The target is 4a-hydroxytetrahydrobiopterin dehydratase from Chloroflexota. The binding site is a mostly helical surface with an adjoining loop, and the binder is an antibody Fv.

Target sequence: MHSLWKQSCDRLNRKSIPMSEEELVDIAKLLPTWRIECFENARTIRKVFNFDSSIIASLFVQKLSDIQDEENHHAKITIDGKKVDVIWWTHLFNNLHRNDFVMAAKTDFLYLGIPGRA

Starting design: VH: EVQLVESGGGLVKPGGSLRLSCAASGFTFSDYYMHWVRQTPEKRLEWVATIDKDGDEKYFPDSVKGRFTISRDNAKNSLYLQMNSLRAEDTAVYYCARGNGGDENGSIWYMDVWGQGTTVTVSS VL: DIVMTQTPLSLSVTPGQPASISCKSSQRSKGKFRLIIRNWYLQKPGQSPQLLIYYEIFRFSGVPDRFSGSGSGTDFTLKISRVEAEDVGVYYCMQLTYFLITFGGGTKVEIK

Predicted complex (target, then binder):
Amino acid sequence: MHSLWKQSCDRLNRKSIPMSEEELVDIAKLLPTWRIECFENARTIRKVFNFDSSIIASLFVQKLSDIQDEENHHAKITIDGKKVDVIWWTHLFNNLHRNDFVMAAKTDFLYLGIPGRA
Amino acid sequence: EVQLVESGGGLVKPGGSLRLSCAASGFTFSDYYMHWVRQTPEKRLEWVATIDKDGDEKYFPDSVKGRFTISRDNAKNSLYLQMNSLRAEDTAVYYCARGNGGDENGSIWYMDVWGQGTTVTVSS
Amino acid sequence: DIVMTQTPLSLSVTPGQPASISCKSSQRSKGKFRLIIRNWYLQKPGQSPQLLIYYEIFRFSGVPDRFSGSGSGTDFTLKISRVEAEDVGVYYCMQLTYFLITFGGGTKVEIK
């Protein structure tokens, strides 16, 4: 496990800027299972997580909610039975920031440690 | 049979030192995080120390940080707790406990095997 | 520091009747990575603690299905659907955050 999940999100303000394309290419290599895609006119990073049951999927979302609140950065999260669809982006830019990759790494760490992942 | 056997407990004066040992058998010791947990005379359980599989990462509560050191020898299937600058409040039964094997991310969920404990008494 | 408060402190139960033990944390620990895992342990008289429930809801191997865990927010509950004589002892909740482990004060369960 790379150490990206141990990092904290940066505090953003109106002077903050989105990632350069060079920065995006470099950091995306650390998270090869996440897809970069357009969602609602924003560039985002997205992954679907599978579980043995909807109860475990709910547990995952509950734990992810705690992580989101700690970092004050929130994804779009959709629960569909035994699957959880997670989309990260930074609304300030409608684009990706380093924070989105930090949060994606934390999401992966949670998934890899939760009992009953598929 | 999975077993953990603690030893090295005894009576020691405040400010003194003591080293506890835990002998592991019946499982692949090097696959597991290991812990020390103590039970006070009031029957409270208090976590004391954690060590990862390779001994690279070690964790302590503030109450013992800087006074206690945890170590392991995977070749000898042994876990150790070095206790220095002992205080009366360190009086307890000290348990060695096996963590789960953890996934590649090093997650720790529980302590599933506990030894019988060894008694440490810190008294004048 | 996190304080884990268990209620009740003791419980006297007629065999075959249900029991419920609650655990509440005082605050979450300030930290670098906020993942909170909660477990239940039973210490039978004269024995070391044994794991019953881990990661909120999962029964450990060999634990009877009359034991179940649930929780939300800061509250965490262990339920025993039908208490049996072998269930006597002290029950401890445990909370794990990123390498900070805290136990509750214990709940003594007895048979009437």

On the target, Trp5, Ile56, Leu59, Ile67, Phe109 and Leu110 offer nonpolar surface, as do Ile114 and Pro115 in the loop, while Lys63, Asp66 and Glu70 supply charges. Binder residues are marked heavy or light and numbered sequentially along each chain, not by an antibody scheme. All structures and binding effects here are predictions, so experiments could show something different.

Q: Heavy Asn105 and Trp109 hydrogen-bond to the backbone of target Phe109 and Gly113 respectively, and light Phe58 rests against target Ile56, Leu59 and Pro115. Does heavy Asn105Leu/Trp109Tyr with light Phe58Tyr reduce affinity?

A: Yes, predicted affinity falls sharply. Both hydrogen bonds disappear, and heavy Tyr109 only grazes target Gly113. Light Tyr58 gains a hydrogen bond to the target's Pro115 backbone but leaves Leu59. Looser packing around target Gly113 may contribute, though no mutation is tested alone.

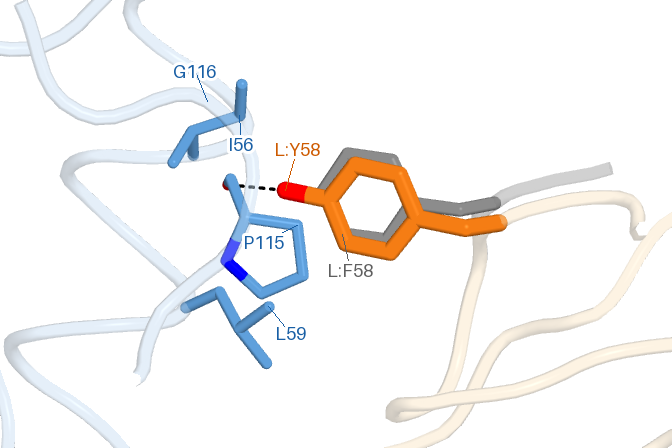
Light Phe58Tyr beside target Ile56, Leu59 and Pro115, with the old side chain gray, the new one orange and the target's residues blue. Here and below, any dashes link polar atoms that lie close in one sampled model; a bond that most other predictions lack is treated as absent in the text.

Q: Heavy Asp56 has no lasting contact, and light Lys32 just brushes target Ser8, Glu71 and Lys106. Would ordering heavy Asp56Ser with light Lys32Arg give me a better binder?

A: No, an equivalent one is predicted. Heavy Ser56 stays clear of the target, and light Arg32 skims target Ser8 and Glu71. Exchanging positive side chains at the rim probably changes little.

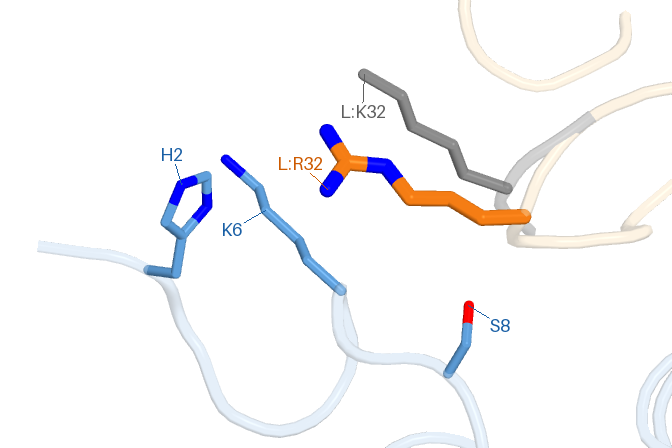
Light Lys32Arg with target His2, Lys6 and Ser8.

Q: Heavy Asn105 lies against target Phe109 and Leu112, while heavy Ser107 scarcely reaches target Phe109 and Gly113. Does heavy Asn105Phe/Ser107Ile lower affinity?

A: No, computed affinity stays about where it is. Heavy Phe105 keeps contact with target Leu112 but loses the backbone hydrogen bond, and heavy Ile107 settles against target Phe109, Leu112 and Gly113. The added nonpolar contact may offset the lost bond.

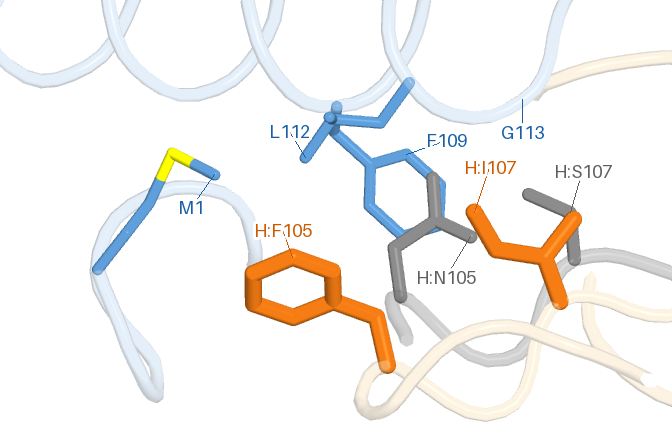
Heavy Asn105Phe/Ser107Ile with target Phe109, Leu112 and Gly113.

Q: Heavy Asp103 has no stable contact, heavy Ser107 grazes the site, and heavy Trp109 covers target Gly113 and Pro115. Suppose heavy Asp103Ser/Ser107Thr/Trp109Glu were present. Would this be a poorer binder?

A: Yes, a poorer one is predicted. Heavy Thr107 meets target Phe109, but heavy Glu109 hardly reaches target Gly113, and light Leu35 and Glu56 lose packing against target Lys63. A carboxylate is probably a poor substitute for a broad ring on this uncharged patch.

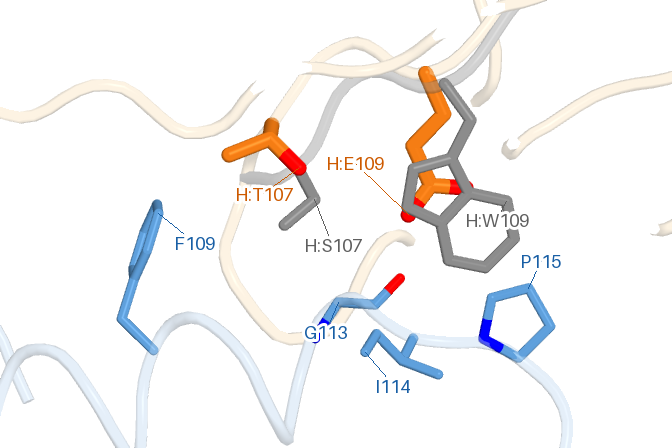
Heavy Ser107Thr/Trp109Glu with target Phe109, Gly113, Ile114 and Pro115.

Q: Light Tyr55 contacts target Leu59, Ile114 and Pro115, light Glu56 forms a salt bridge with target Lys63, and heavy Ser107 sits at the margin. Does heavy Ser107Arg with light Tyr55Ala/Glu56Leu weaken or strengthen the grip?

A: It greatly weakens the predicted grip, and the binder can no longer be placed reliably. Removing an aromatic ring and the neighbouring charge pair together is a plausible cause.

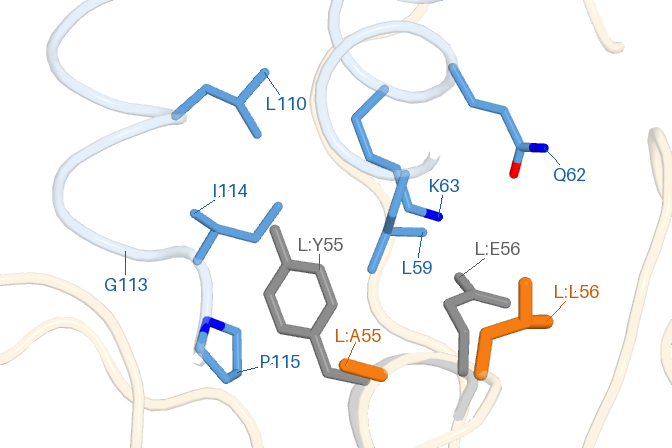
Light Tyr55Ala/Glu56Leu laid onto the earlier design's pose, with target Leu59, Lys63, Ile114 and Pro115.

Q: Heavy Asn105 and Trp109 bond to the target's backbone, and light Tyr98 leans on target Trp5. What would heavy Asn105His/Trp109Arg with light Tyr98Pro do to complex formation?

A: It is predicted to be essentially unaffected. Both bonds go, but heavy His105 still contacts target Leu112, and heavy Arg109 stays against target Gly113. Light Pro98 and Phe99 meet target Trp5, and the backbone of light Gly31 bonds to target Glu70. Arginine's long chain may partly stand in for the ring, with the new light-chain contacts making up the rest.

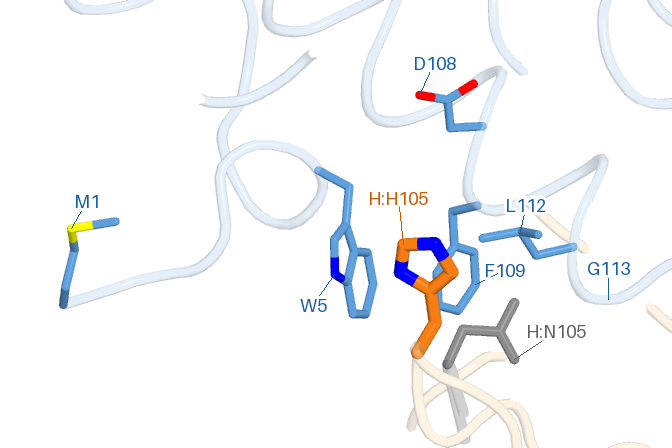
Heavy Asn105His with target Asp108, Phe109, Leu112 and Gly113.

Q: Heavy Asp103 has no steady partner, and heavy Ser107 lightly touches target Phe109 and Gly113. Does heavy Asp103Lys/Ser107Arg reduce affinity?

A: No, modelled affinity seems steady. Neither new side chain engages the target firmly. Heavy Asn105 loses its bond and packing with target Phe109, which suggests that these contacts are dispensable.

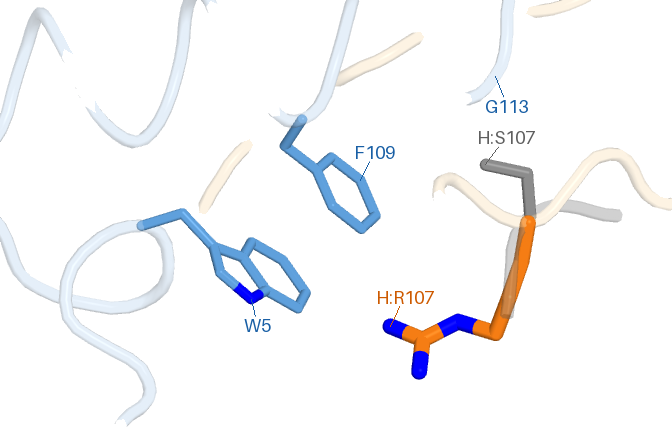
Heavy Ser107Arg with target Trp5, Phe109 and Gly113.

Q: Light Tyr55 sits among target Leu59, Ile114 and Pro115, whereas heavy Asp103 is off the interface. Would heavy Asp103Asn with light Tyr55Phe give me a better binder?

A: No, a worse one is expected. Light Phe55 keeps those partners and adds target Gly113, but the binder shifts. Heavy Glu57 and Tyr59 reach target Lys6, while light Phe33 leaves target Trp5 and heavy Asn105 leaves target Phe109. The tyrosine hydroxyl may help set the orientation, although its contacts do not show how, and the heavy mutation could contribute.

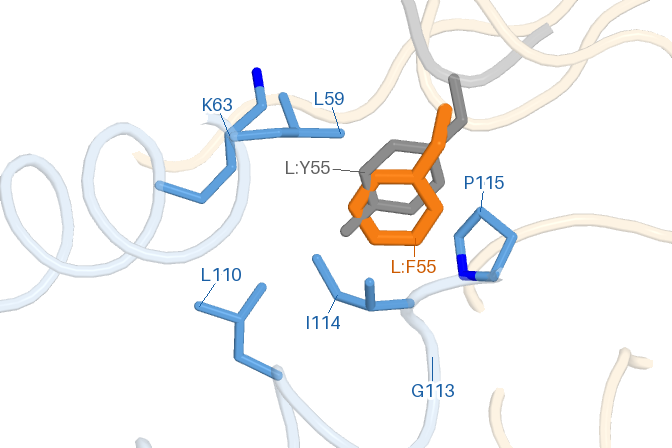
Light Tyr55Phe with target Leu59, Gly113, Ile114 and Pro115.

Q: Light Lys32 brushes the rim, light Glu56 touches target Leu59 and pairs with target Lys63, and light Tyr98 contacts target Trp5. Does light Lys32Arg/Glu56Asp/Tyr98Pro lower affinity?

A: No, it raises predicted affinity. This becomes the best design so far, and all three mutations carry forward. Light Asp56 keeps the salt bridge with less packing, light Arg32 grazes target Glu70, and light Pro98 skims target Trp5 and Phe109. Heavy Asn105 loses its backbone bond. The shorter acid may fit better beside target Lys63, since the other two mutations each appear in earlier neutral designs, but the contacts do not clearly explain the gain.

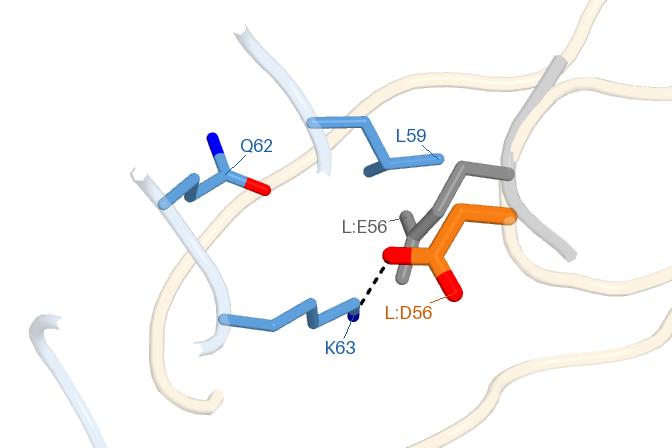
Light Glu56Asp with target Leu59, Gln62 and Lys63.

Q: Light Leu35 now nestles among target Lys63, Phe109 and Leu110, and light Phe58 covers target Ile56, Leu59 and Pro115. Suppose light Leu35Tyr/Phe58Asn were added. Would binding be poorer?

A: Yes, far poorer by prediction, with no trustworthy arrangement of the complex. Tyrosine may be too bulky for the leucine's space, and asparagine too small and polar for the nonpolar patch. Either could be responsible.

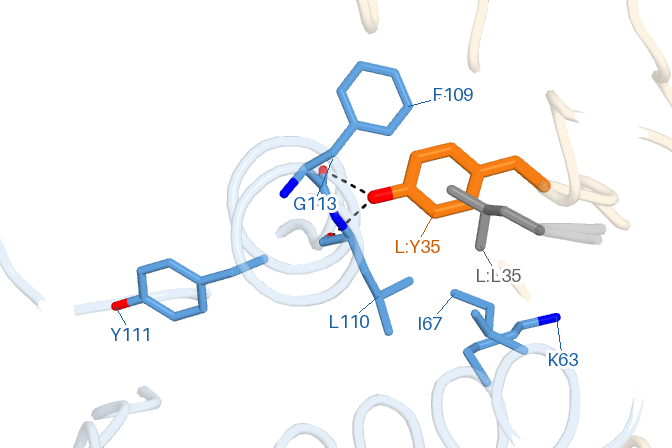
Light Leu35Tyr with target Lys63, Ile67, Phe109 and Leu110.

Q: Light Arg32 grazes target Glu70, the backbone of light Ile36 bonds to target Lys63, and light Phe58 covers its nonpolar patch. Does light Arg32His/Ile36Gln/Phe58Glu loosen or tighten the hold?

A: The modelled hold is much looser, and the new contacts are too uncertain to read. Placing a charge against target Ile56, Leu59 and Pro115 is probably costly, though the other mutations may also disturb light CDR1.

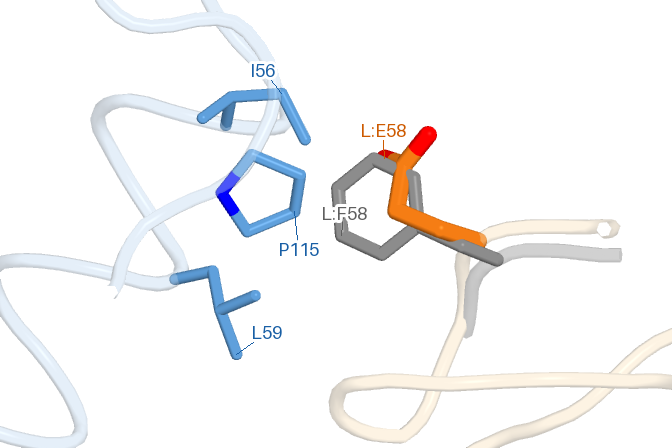
Light Phe58Glu with target Ile56, Leu59 and Pro115.

Q: Light Arg38 puts a positive charge near target Lys63, while light Asp56 forms a salt bridge with that lysine. How would light Arg38Gln/Asp56Lys affect complex formation?

A: It is predicted to be strongly disfavoured, and no dependable binding geometry emerges. One possible repulsion is removed, but the lysine's acidic partner becomes positive, which likely outweighs any relief.

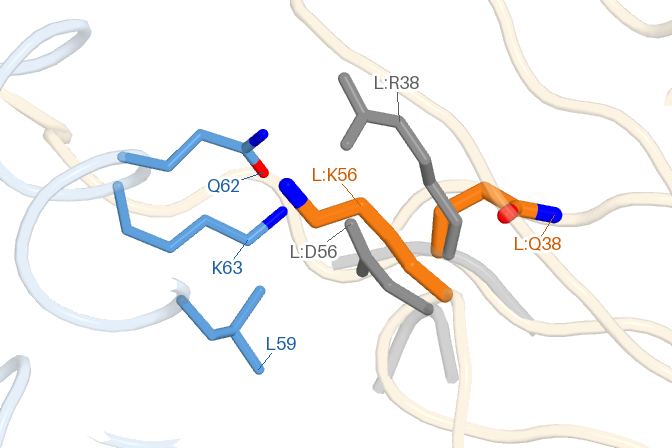
Light Arg38Gln/Asp56Lys laid onto the earlier design's pose, with target Leu59, Gln62 and Lys63.

Q: Light Phe33 fits among target Trp5, Ile67, Lys106 and Phe109, light Ile36 bonds through its backbone to target Lys63, and heavy Asp103 has no regular partner. Does heavy Asp103Phe with light Phe33Asp/Ile36Gln reduce affinity?

A: Yes, computed affinity drops steeply, leaving the binder's position unresolved. A small acid probably cannot replace a ring in that largely nonpolar hollow. Light Ile36Gln also appears in an earlier design that fares badly, so it may share the blame.

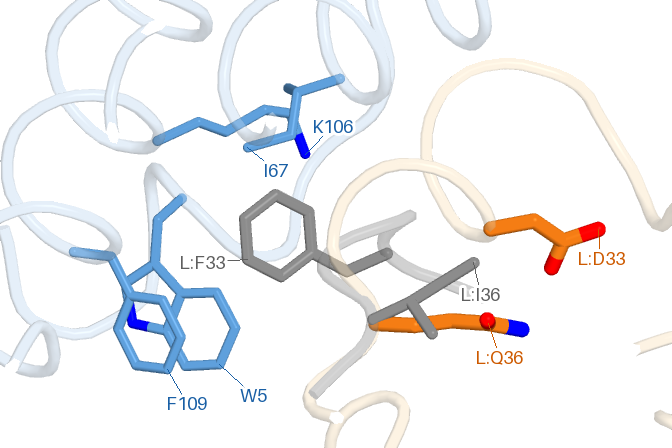
Light Phe33Asp/Ile36Gln laid onto the earlier design's pose, with target Trp5, Ile67, Lys106 and Phe109.

Q: In the best design so far, heavy Glu57 pairs with target Lys6, light Phe58 covers target Ile56, Leu59 and Pro115, and light Pro98 skims target Trp5 and Phe109. Would ordering heavy Glu57Asp with light Phe58Tyr/Pro98Tyr give me a better binder?

A: No, a comparable one is predicted, and the mutations are not kept. Heavy Asp57 loses the salt bridge, light Tyr58 trades contact with target Ile56 for a bond to the target's Pro115 backbone, and light Tyr98 rests on target Trp5. These gains and losses may balance.

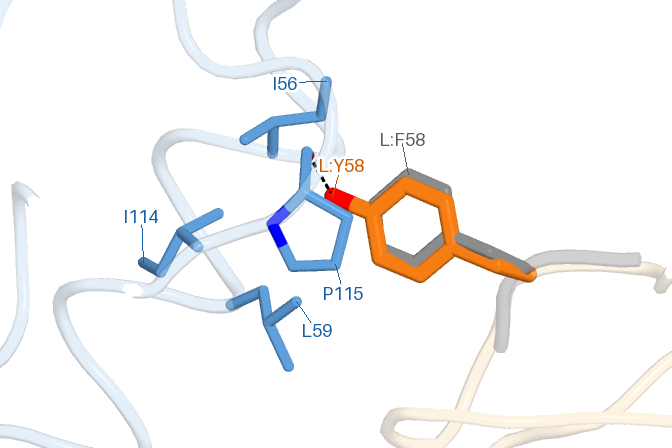
Light Phe58Tyr with target Ile56, Leu59, Ile114 and Pro115.

Q: Heavy Glu57 pairs with target Lys6, heavy Asn105 now lacks a steady contact, and light Tyr55 touches target Leu59, Ile114 and Pro115. Does heavy Glu57Trp/Asn105Glu with light Tyr55Glu lower affinity?

A: Yes, predicted affinity is greatly reduced, and no convincing complex is modelled. A likely contributor is the acid at light 55, which would face nonpolar side chains in place of a ring.

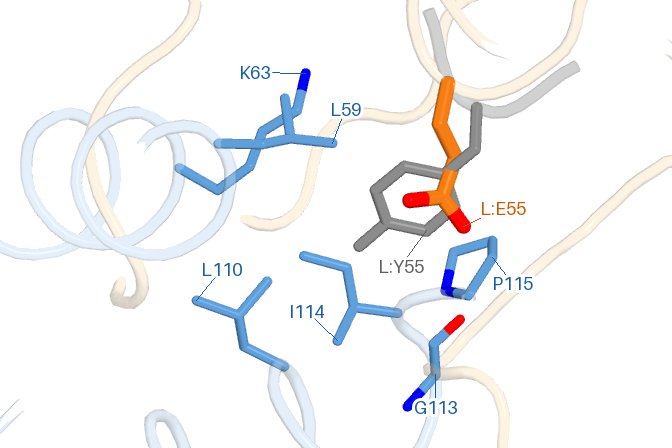
Light Tyr55Glu laid onto the earlier design's pose, with target Leu59, Ile114 and Pro115.

Q: Light Tyr55 and Phe58 share target Leu59 and Pro115, and light Pro98 just reaches target Trp5 and Phe109. Suppose light Tyr55Ile/Phe58Trp/Pro98Ile were present. Would the binder be poorer?

A: Yes, it is expected to be much poorer, and its placement is unreliable. All three replacements are hydrophobic, so shape probably matters too: branched isoleucine may not reproduce a flat ring's fit, and tryptophan may crowd the patch.

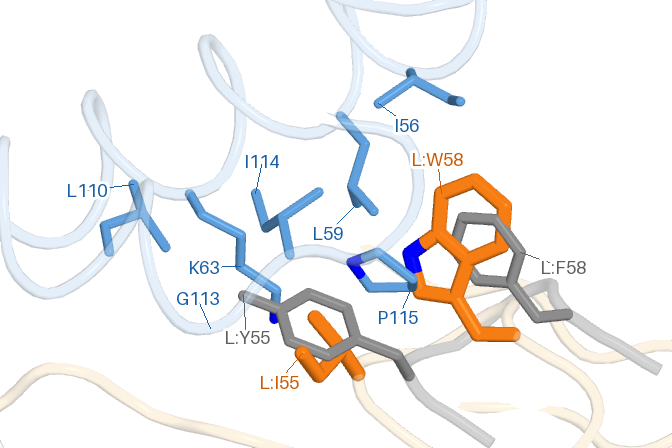
Light Tyr55Ile/Phe58Trp with target Ile56, Leu59, Ile114 and Pro115.

Q: Heavy Asn100 and Ile108 lie in CDR3, and neither touches the target consistently. Does heavy Asn100Gly/Ile108Thr weaken or strengthen the grip?

A: It strengthens the predicted grip, and both mutations are kept. Neither new residue makes a steady contact. Light Asp56 gains packing against target Leu59, while heavy Glu57 loses its salt bridge and light Leu35 leaves target Leu110. These changes do not explain the improvement, though an indirect effect on loop shape is possible.

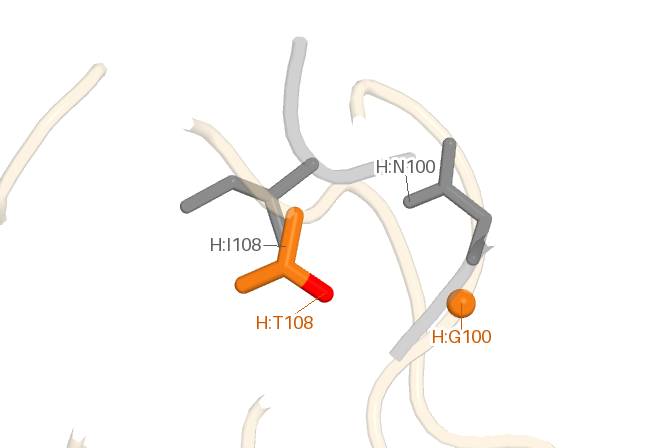
Heavy Asn100Gly/Ile108Thr, with no target residue near enough to be drawn.

The best design overall combines heavy Asn100Gly/Ile108Thr with light Lys32Arg/Glu56Asp/Tyr98Pro. It is predicted to bind better than the starting design, with moderate confidence in its interface.

Final design: VH: EVQLVESGGGLVKPGGSLRLSCAASGFTFSDYYMHWVRQTPEKRLEWVATIDKDGDEKYFPDSVKGRFTISRDNAKNSLYLQMNSLRAEDTAVYYCARGGGGDENGSTWYMDVWGQGTTVTVSS VL: DIVMTQTPLSLSVTPGQPASISCKSSQRSKGRFRLIIRNWYLQKPGQSPQLLIYYDIFRFSGVPDRFSGSGSGTDFTLKISRVEAEDVGVYYCMQLTPFLITFGGGTKVEIK

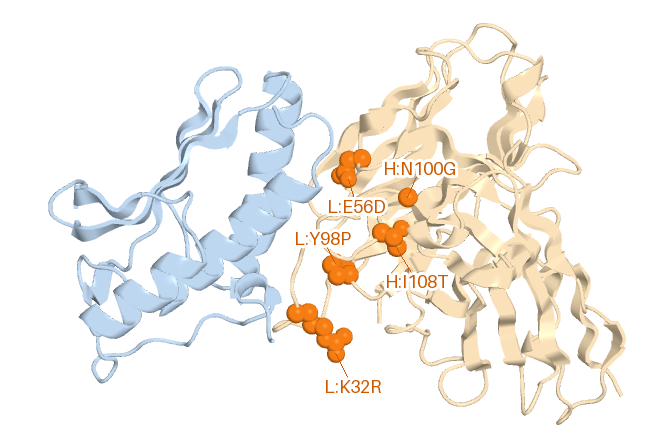
The whole final complex, with the target pale blue, the binder pale orange and side chains that differ from the start as orange spheres.

Q: What does this target want from a binder?

A: The predictions favour an interface carried mainly by light CDR1 and CDR2, although the mutations come in groups and individual roles are inferred. They favour tyrosine at light 55 and phenylalanine or tyrosine at light 58 over target Leu59 and Pro115. Light Phe33 fills the space by target Trp5, Ile67 and Phe109, with the aliphatic light Leu35 nearby. Target Lys63 is met by the backbone of light Ile36 and an acid at light 56, aspartate in the best design.

On the heavy chain, the predictions favour a side chain at 109 that stays against target Gly113, as tryptophan does and arginine can. Heavy 105 and 107 tolerate variety, and smaller residues at heavy 100 and 108 seem to help as a pair. The changes to avoid are those seen in designs with weaker predicted binding: small or acidic replacements for the aromatic contacts, any tested departure from light Tyr55, extra bulk at light 35 or 58, glutamine at light 36, and loss or reversal of the negative charge facing target Lys63.